# A minibinder against an RNA 2',3'-cyclic phosphodiesterase

A glutamate stood out at this site, offering its backbone to a binder strand and its charge to nearby side chains. It lay on a strand beside a helix in the target, an RNA 2',3'-cyclic phosphodiesterase from Rhodobacterales. All structures and binding outcomes here were predictions, with no measurements behind them.

The target: MRAFVALDLPEAIRRPLTRLQAGLSVGRLVDEDNLHLTLAFLGEIDPQKAQDLAARLADLPDAPIELTLTGIDIMGGKKPNLLVMDAAPTQALVTLQDRVRRIAMDAGIEMERRRFRPQVTLARFGKVMTTKDERGLAAFLSLNAPYSLPTELADTVTLYRSHLTGDSADYEPLAEFLLTG

The starting 93-residue minibinder: GTRARFESERVRDYDSEAGRKRDFLKVRMFVEAPRARGGTGHFRLPMSAPLDAPDYKEQLRRKNERYLQGVLPSFASRRERERIRRDFERFLG

Modelled complex:
Amino acid sequence: MRAFVALDLPEAIRRPLTRLQAGLSVGRLVDEDNLHLTLAFLGEIDPQKAQDLAARLADLPDAPIELTLTGIDIMGGKKPNLLVMDAAPTQALVTLQDRVRRIAMDAGIEMERRRFRPQVTLARFGKVMTTKDERGLAAFLSLNAPYSLPTELADTVTLYRSHLTGDSADYEPLAEFLLTG
Amino acid sequence: GTRARFESERVRDYDSEAGRKRDFLKVRMFVEAPRARGGTGHFRLPMSAPLDAPDYKEQLRRKNERYLQGVLPSFASRRERERIRRDFERFLG
Repeated sequence: MRAFVALDLPEAIRRPLTRLQAGLSVGRLVDEDNLHLTLAFLGEIDPQKAQDLAARLADLPDAPIELTLTGIDIMGGKKPNLLVMDAAPTQALVTLQDRVRRIAMDAGIEMERRRFRPQVTLARFGKVMTTKDERGLAAFLSLNAPYSLPTELADTVTLYRSHLTGDSADYEPLAEFLLTG
Repeated sequence: GTRARFESERVRDYDSEAGRKRDFLKVRMFVEAPRARGGTGHFRLPMSAPLDAPDYKEQLRRKNERYLQGVLPSFASRRERERIRRDFERFLG
């Protein structure tokens, strides 16, 4: 199964992000229910590894995360690929991510080593953008340059299964773990 | 000891496999279990089935049994898992 581990977003973040997305005229928007902050991409894993990981995630010692989304950004090489909302890489968030990654490795999951850049994907762009699309994106970025959200508490880590059907992705929660410290 | 309770809701949601919206019964098992490091852990084990499937209850039983055989042995004794199975049957009706 294709899987990932995410920090779930509270409604106090989801609702304003959905309102922000409404101003974008280009790309494929991430549905409100699919907005998340990825902690670990697991790739294709067998069900027993997913069960082992879930058992270990149930014992996470972390407290709820103070999550601060601090601006919009564009990801990709020479062409825009993703519109994201960046999150402040606080010590608590980085520590949670590192622990989740280590737990996944201990469950026998192979993972790429890369720097953690906490972010929420808002939209995806196709390979080809028209001049009109580029102007629309530039206008959106200019209008929303100072956008930020107040710090909110995120208290749930979820193991998701990804379902890829045609051109869409659907995320099925497999287990939801409350961060209580 | 480990305790569990169940809640359900009916939700109209998109079924990507079927390519359409369907009514689902979404069920959550709420688990409270002692932590190895002390205190009580809280987690939720979600499951769902489409209400228009004639075997939707059996689909939910299979998903609940996967939890009882998979993740729950790490938290619950055999006796506790048997109690959770009985509680699920009563909940499901």

That glutamate was Glu176. Each step made two changes to the parent sequence, the best binder up to that point.

## The paired strands and their flanks

The first step put lysine in place of both Arg35, which hydrogen-bonded to target Thr180 and Gly181, and Leu45, which rested on target Ala175. Relative to the parent sequence, this variant probably bound far worse. No reliable pose emerged, though lysine may have been unable to reproduce arginine's hydrogen bonds.

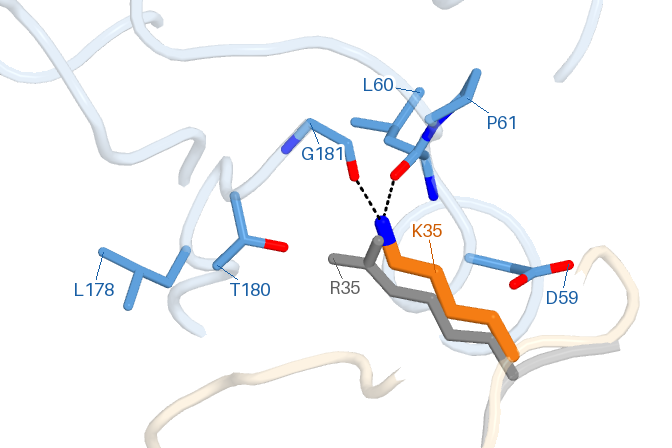
Lysine in place of Arg35 near target Thr180 and Gly181, with the old side chain gray, the new orange and target residues blue. Each close-up shows one of several predicted models, with close polar atoms joined by dashes; the text follows the consensus of the predictions, so the two can differ.

Next came aspartate in place of Phe43, which lay against target Ala58 and Phe177, and asparagine in place of Val71, which covered target Ala54 and Ala55. Together they greatly loosened predicted binding. The pose was uncertain, but polar groups presumably suited this nonpolar patch poorly.

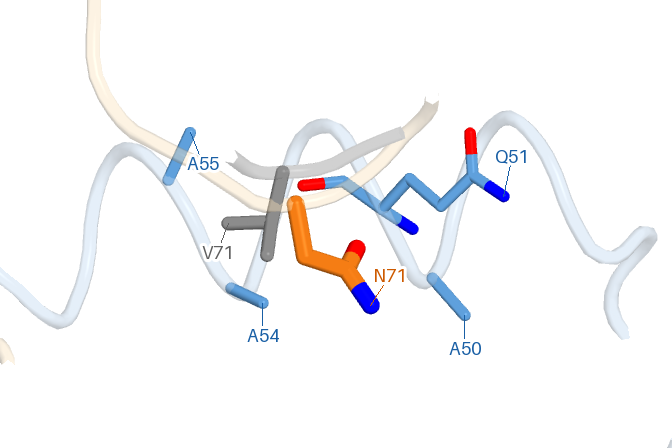
Asparagine in place of Val71, overlaid on the parent's pose near target Ala54 and Ala55.

Glutamine went in place of Arg44, which held target Glu176 by backbone and salt bridge, and leucine in place of Phe75, which met target Ala55 and Ala58. In this variant, the modelled interaction was much weakened. Without a trustworthy pose, the cause stayed open.

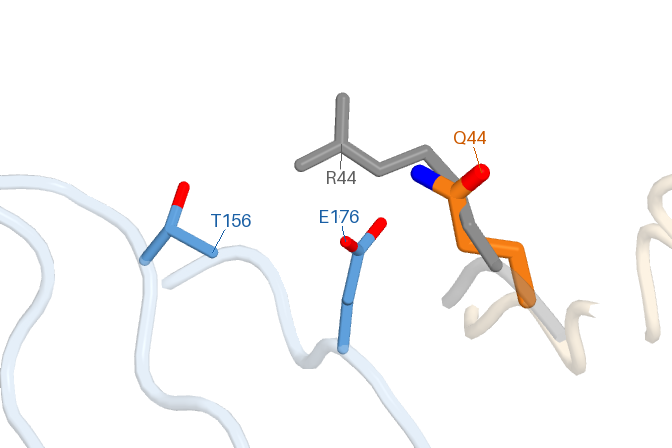
Glutamine in place of Arg44, beside target Thr156 and Glu176.

Then came tyrosine in place of His42, the strand partner of target Leu178, and lysine in place of Arg44, opposite target Glu176. The binding outlook was likely very negative. No dependable structure resulted, and keeping the positive charge was apparently not enough.

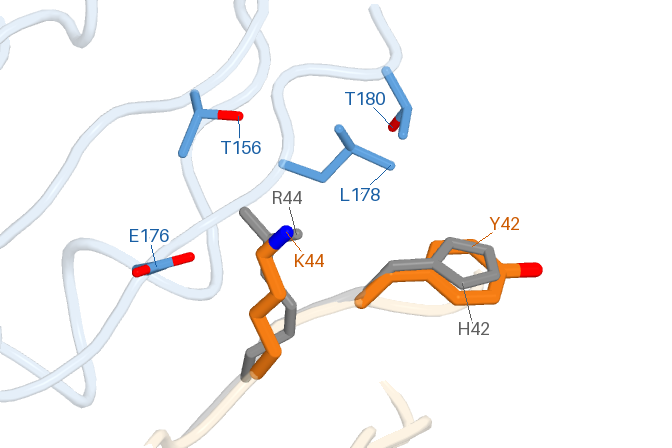
Lysine in place of Arg44 and tyrosine in place of His42, near target Glu176 and Leu178.

Histidine in place of Ser16, which grazed target His163, Thr165 and Asp170, accompanied isoleucine in place of Leu45, over target Ala175. My guess from the modelling was that binding weakened sharply. The binder could not be placed reliably, so no contacts explained it.

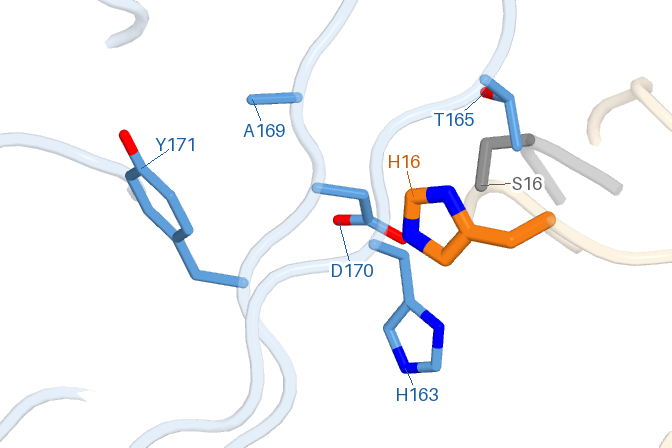
Histidine in place of Ser16, overlaid on the parent's pose near target His163, Thr165 and Asp170.

## The facing helices and the strand beside them

Alanine went in place of Leu45, again at target Ala175, and glutamate in place of Gly70, which brushed target Gln51. Compared with the parent sequence, still the starting design, the variant probably bound far worse. Its pose was unresolved, and because Leu45 never changed alone, I could not blame that position.

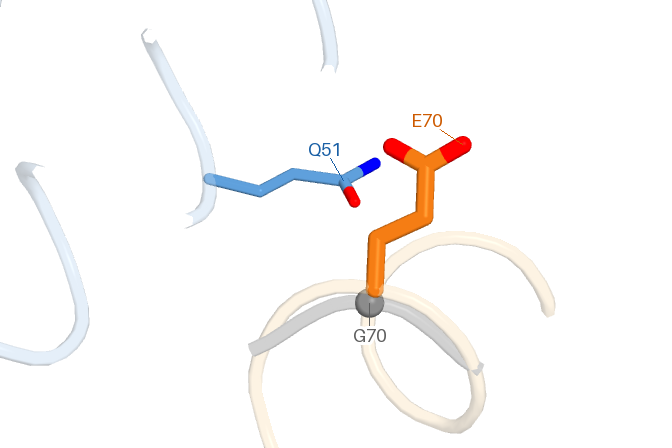
Glutamate in place of Gly70, overlaid on the parent's pose near target Gln51.

The next step put alanine in place of Arg66, which scarcely reached target Gln51, and histidine in place of Phe75, which leaned on target Ala55 and Ala58. Built into the parent sequence, the pair greatly tightened predicted binding and was carried forward. His75 kept the Ala58 contact and hydrogen-bonded to the backbone of Ala55. Ala66 stayed marginal, while binder Val71 settled against Gln51. A ring able to hydrogen-bond may have suited this helix, though removing the arginine could also have helped.

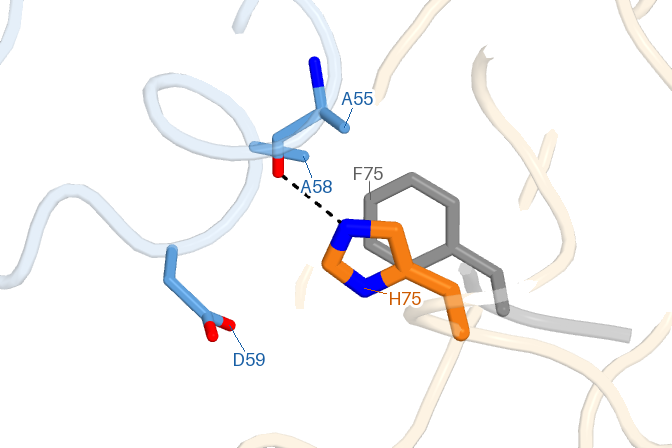
Histidine in place of Phe75, beside target Ala55, Ala58 and Asp59.

Asparagine went in place of Arg44, salt-bridged to target Glu176, and valine in place of Pro46, which sat on target Pro173 and Leu174. Here the computed interaction was strengthened, and both changes were kept. Asn44 hydrogen-bonded to Glu176, while Val46 touched all three residues and formed a backbone hydrogen bond with Leu174. Proline has no amide hydrogen to donate, so valine plausibly helped by extending the strand pairing.

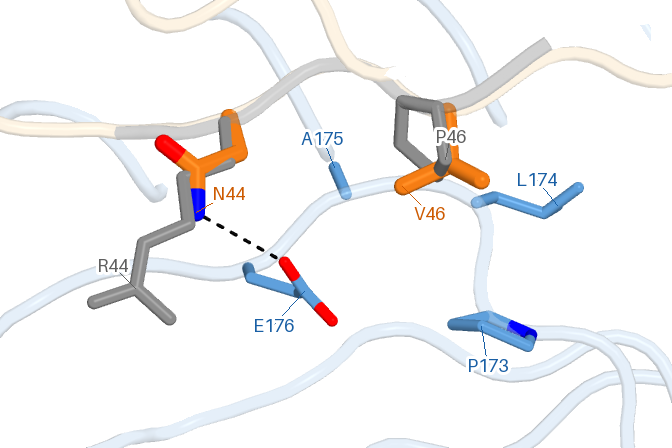
Valine in place of Pro46 and asparagine in place of Arg44, along target Pro173 to Glu176.

Serine in place of Ala66 came with phenylalanine in place of Ser74, where the old residues skimmed target Gln51 and Ala55, respectively. The binding outlook was likely neutral, so the parent sequence stood. Ser66 hydrogen-bonded to Gln51 and Phe74 lay on Ala55, but such peripheral contacts perhaps only repaid the cost of displacing water.

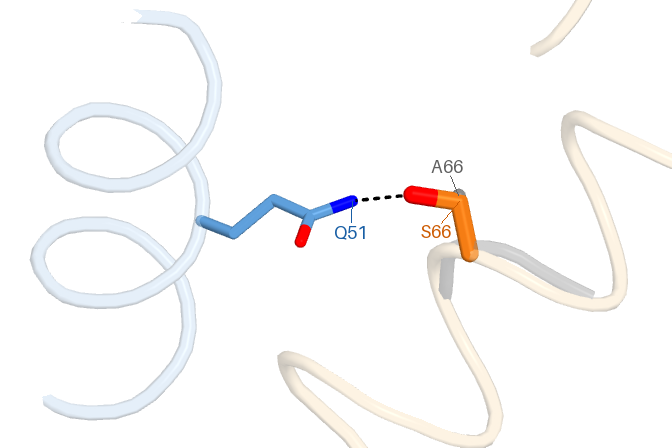
Serine in place of Ala66, beside target Gln51.

## The acidic strand and the rim

Arginine went in place of Asp13, which sat near the like charge of target Asp170, and alanine in place of Gly41, which had no lasting contact. My reading of the prediction was that binding strengthened, and both changes joined the parent sequence. Arg13 formed a salt bridge with Asp170, Ala41 grazed target Ala58, and binder Arg35 gained a bridge to target Asp59. Turning repulsion into attraction seemed the likeliest reason, although neither change was tested alone.

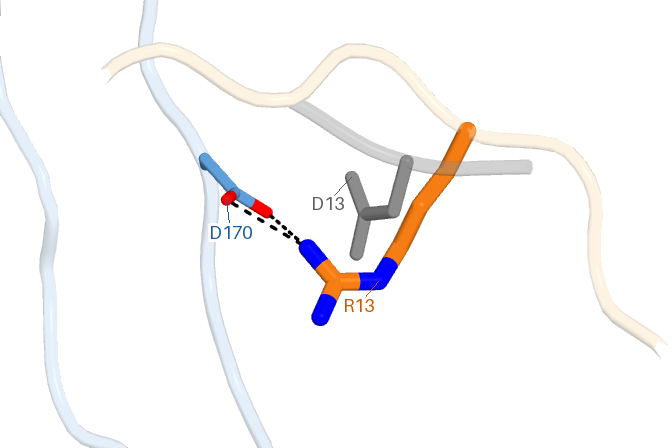
Arginine in place of Asp13, beside target Asp170.

Alanine then went in place of both Ser16, now resting on target Thr165, and Asn44, hydrogen-bonded to target Glu176. Relative to the parent sequence, this variant probably bound about as well, and it was set aside. Ala16 only brushed Thr165, while Ala44 kept the backbone bond to Glu176, suggesting that the side-chain bond was dispensable.

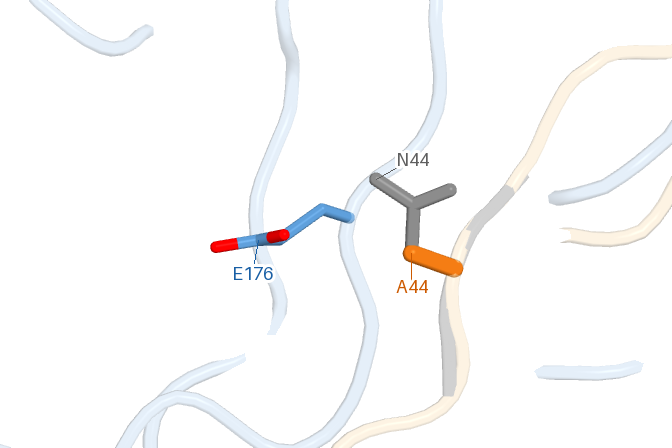
Alanine in place of Asn44, opposite target Glu176.

Glycine in place of Lys26, which just reached target Pro173, accompanied serine in place of Gly70, lightly touching target Gln51 and Ala55. These changes roughly preserved predicted binding and were not kept. Gly26 made no stable contact, Ser70 hydrogen-bonded to Gln51, and binder Arg13 switched from target Asp170 to Glu172. Gains and losses may have cancelled.

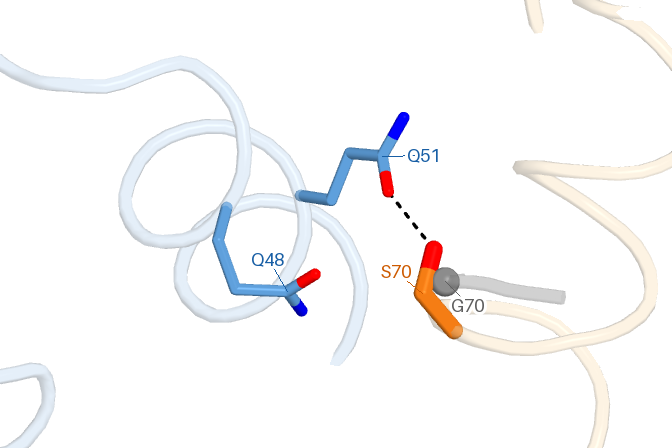
Serine in place of Gly70, near target Gln48 and Gln51.

## The end of the target helix

Histidine went in place of Arg37, which engaged target Asp59, Leu60 and Pro61, and isoleucine in place of His75, which held target Ala55 and Ala58. In this variant, the modelled interaction was weakened. His37 lost steady contact, Ile75 only skimmed the helix, and binder Arg35 let go of target Thr180 and Gly181. Any of these losses could have contributed.

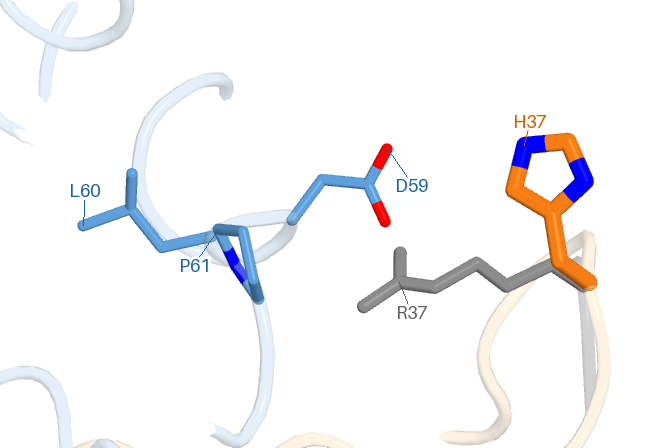
Histidine in place of Arg37, near target Asp59, Leu60 and Pro61.

Next came tyrosine in place of Thr40, at the fringe of target Thr180, and leucine in place of Phe43, against target Ala58 and Phe177. The binding outlook was likely negative. Both new residues kept the same partners, so the contacts gave no clear explanation. Leucine may have filled the space less fully than an aromatic ring.

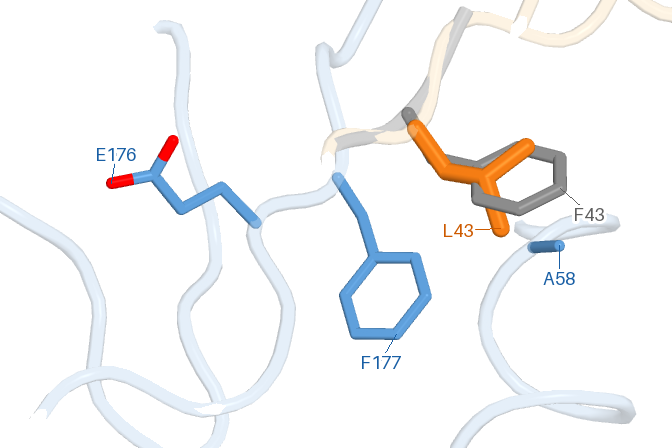
Leucine in place of Phe43, near target Ala58 and Phe177.

Histidine in place of Tyr14, which grazed target Ser168 and Asp170, came with serine in place of Arg37, spanning target Asp59 to Pro61. My guess from the prediction was that binding hardly changed, and the parent sequence stayed. His14 remained peripheral, Ser37 had no steady partner, and binder Arg35 again lost its bonds to target Thr180 and Gly181. Those contacts thus seemed expendable, which pointed to the loss of His75 as the trouble two steps earlier.

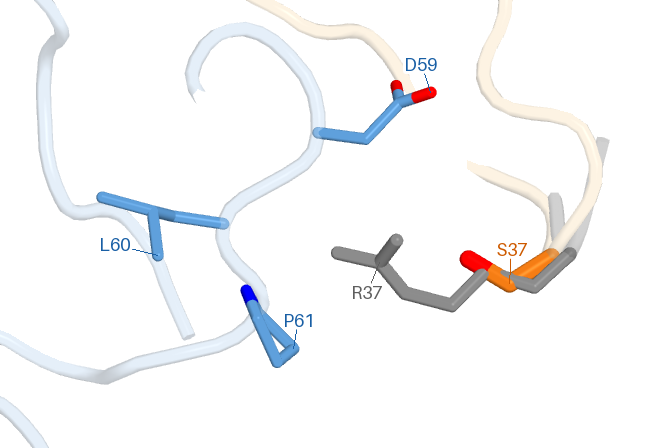
Serine in place of Arg37, near target Asp59, Leu60 and Pro61.

## Opposite the central glutamate

Glycine went in place of Asn44, paired with target Glu176, and asparagine in place of Gly70, close to target Gln51 and Ala55. Introduced together, they loosened predicted binding. Gly44 kept the backbone bond and Asn70 hydrogen-bonded to Gln51, but binder Val46 came off Glu176. Glycine may have made the strand too flexible, or asparagine may have suited the helix poorly.

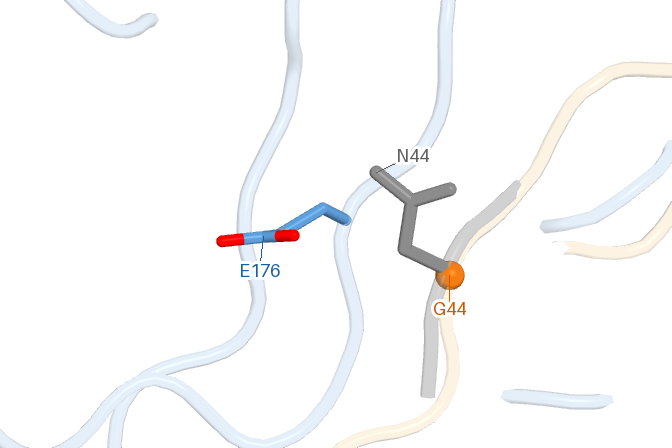
Glycine in place of Asn44, opposite target Glu176.

Tyrosine in place of Ser16, which lay on target Thr165, was paired with alanine in place of Asn44, the partner of target Glu176. The computed interaction was about preserved, and neither change was adopted. Tyr16 spread across target His163, Thr165 and Asp170, and Ala44 kept the backbone bond. Binder Val46 left Glu176 here too, so that loss alone was unlikely to explain the previous step.

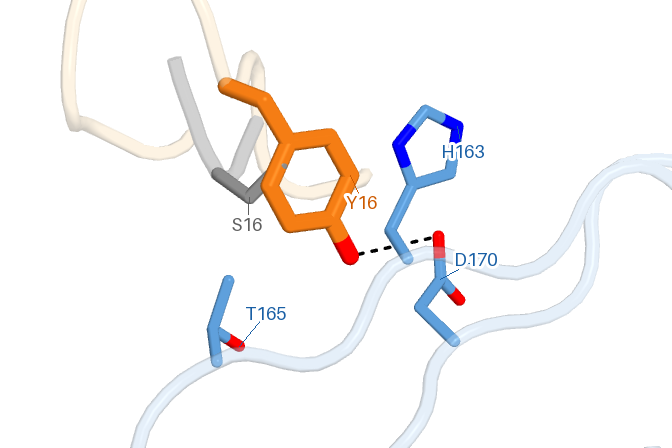
Tyrosine in place of Ser16 near target His163, Thr165 and Asp170, with the old binder overlaid on the new pose.

## The whole interface

The best design carried Arg13, Ala41, Asn44, Val46, Ala66 and His75, and was predicted to bind far better than the start.

Its sequence: GTRARFESERVRRYDSEAGRKRDFLKVRMFVEAPRARGGTAHFNLVMSAPLDAPDYKEQLRRKNEAYLQGVLPSHASRRERERIRRDFERFLG

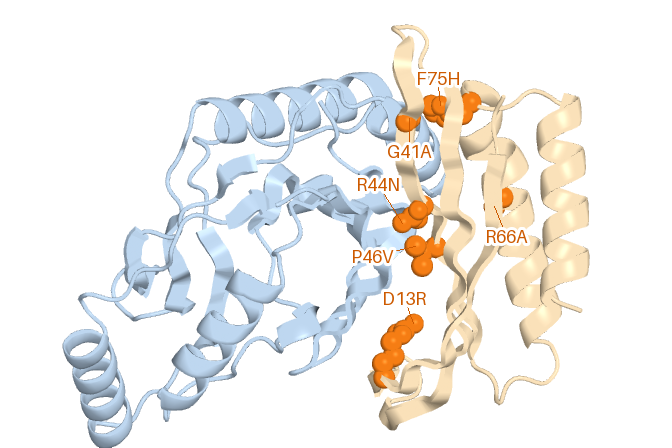
The final complex, with the target pale blue, the binder pale orange and side chains differing from the start as orange spheres.

The predictions favored a binder strand whose positions 42, 44 and 46 paired with the backbone of target Leu178, Glu176 and Leu174. Asparagine or alanine served at 44, while binder Arg28 supplied a salt bridge to Glu176, and 46 appeared to want a nonpolar residue with a free amide hydrogen. Against the target helix, the favored binder set Phe43, Val71 and a hydrogen-bonding histidine at 75, and it met target Asp170 with a positive charge at 13.

Because changes came in pairs, the warnings remained inferences: avoid proline at 46, glycine at 44, an acid at 13, a smaller side chain at 43, a polar one at 71 and an aliphatic one at 75, and be wary of replacing Leu45. Extra rim contacts from binder positions 16, 66, 70 and 74 brought no evident gain in predicted binding.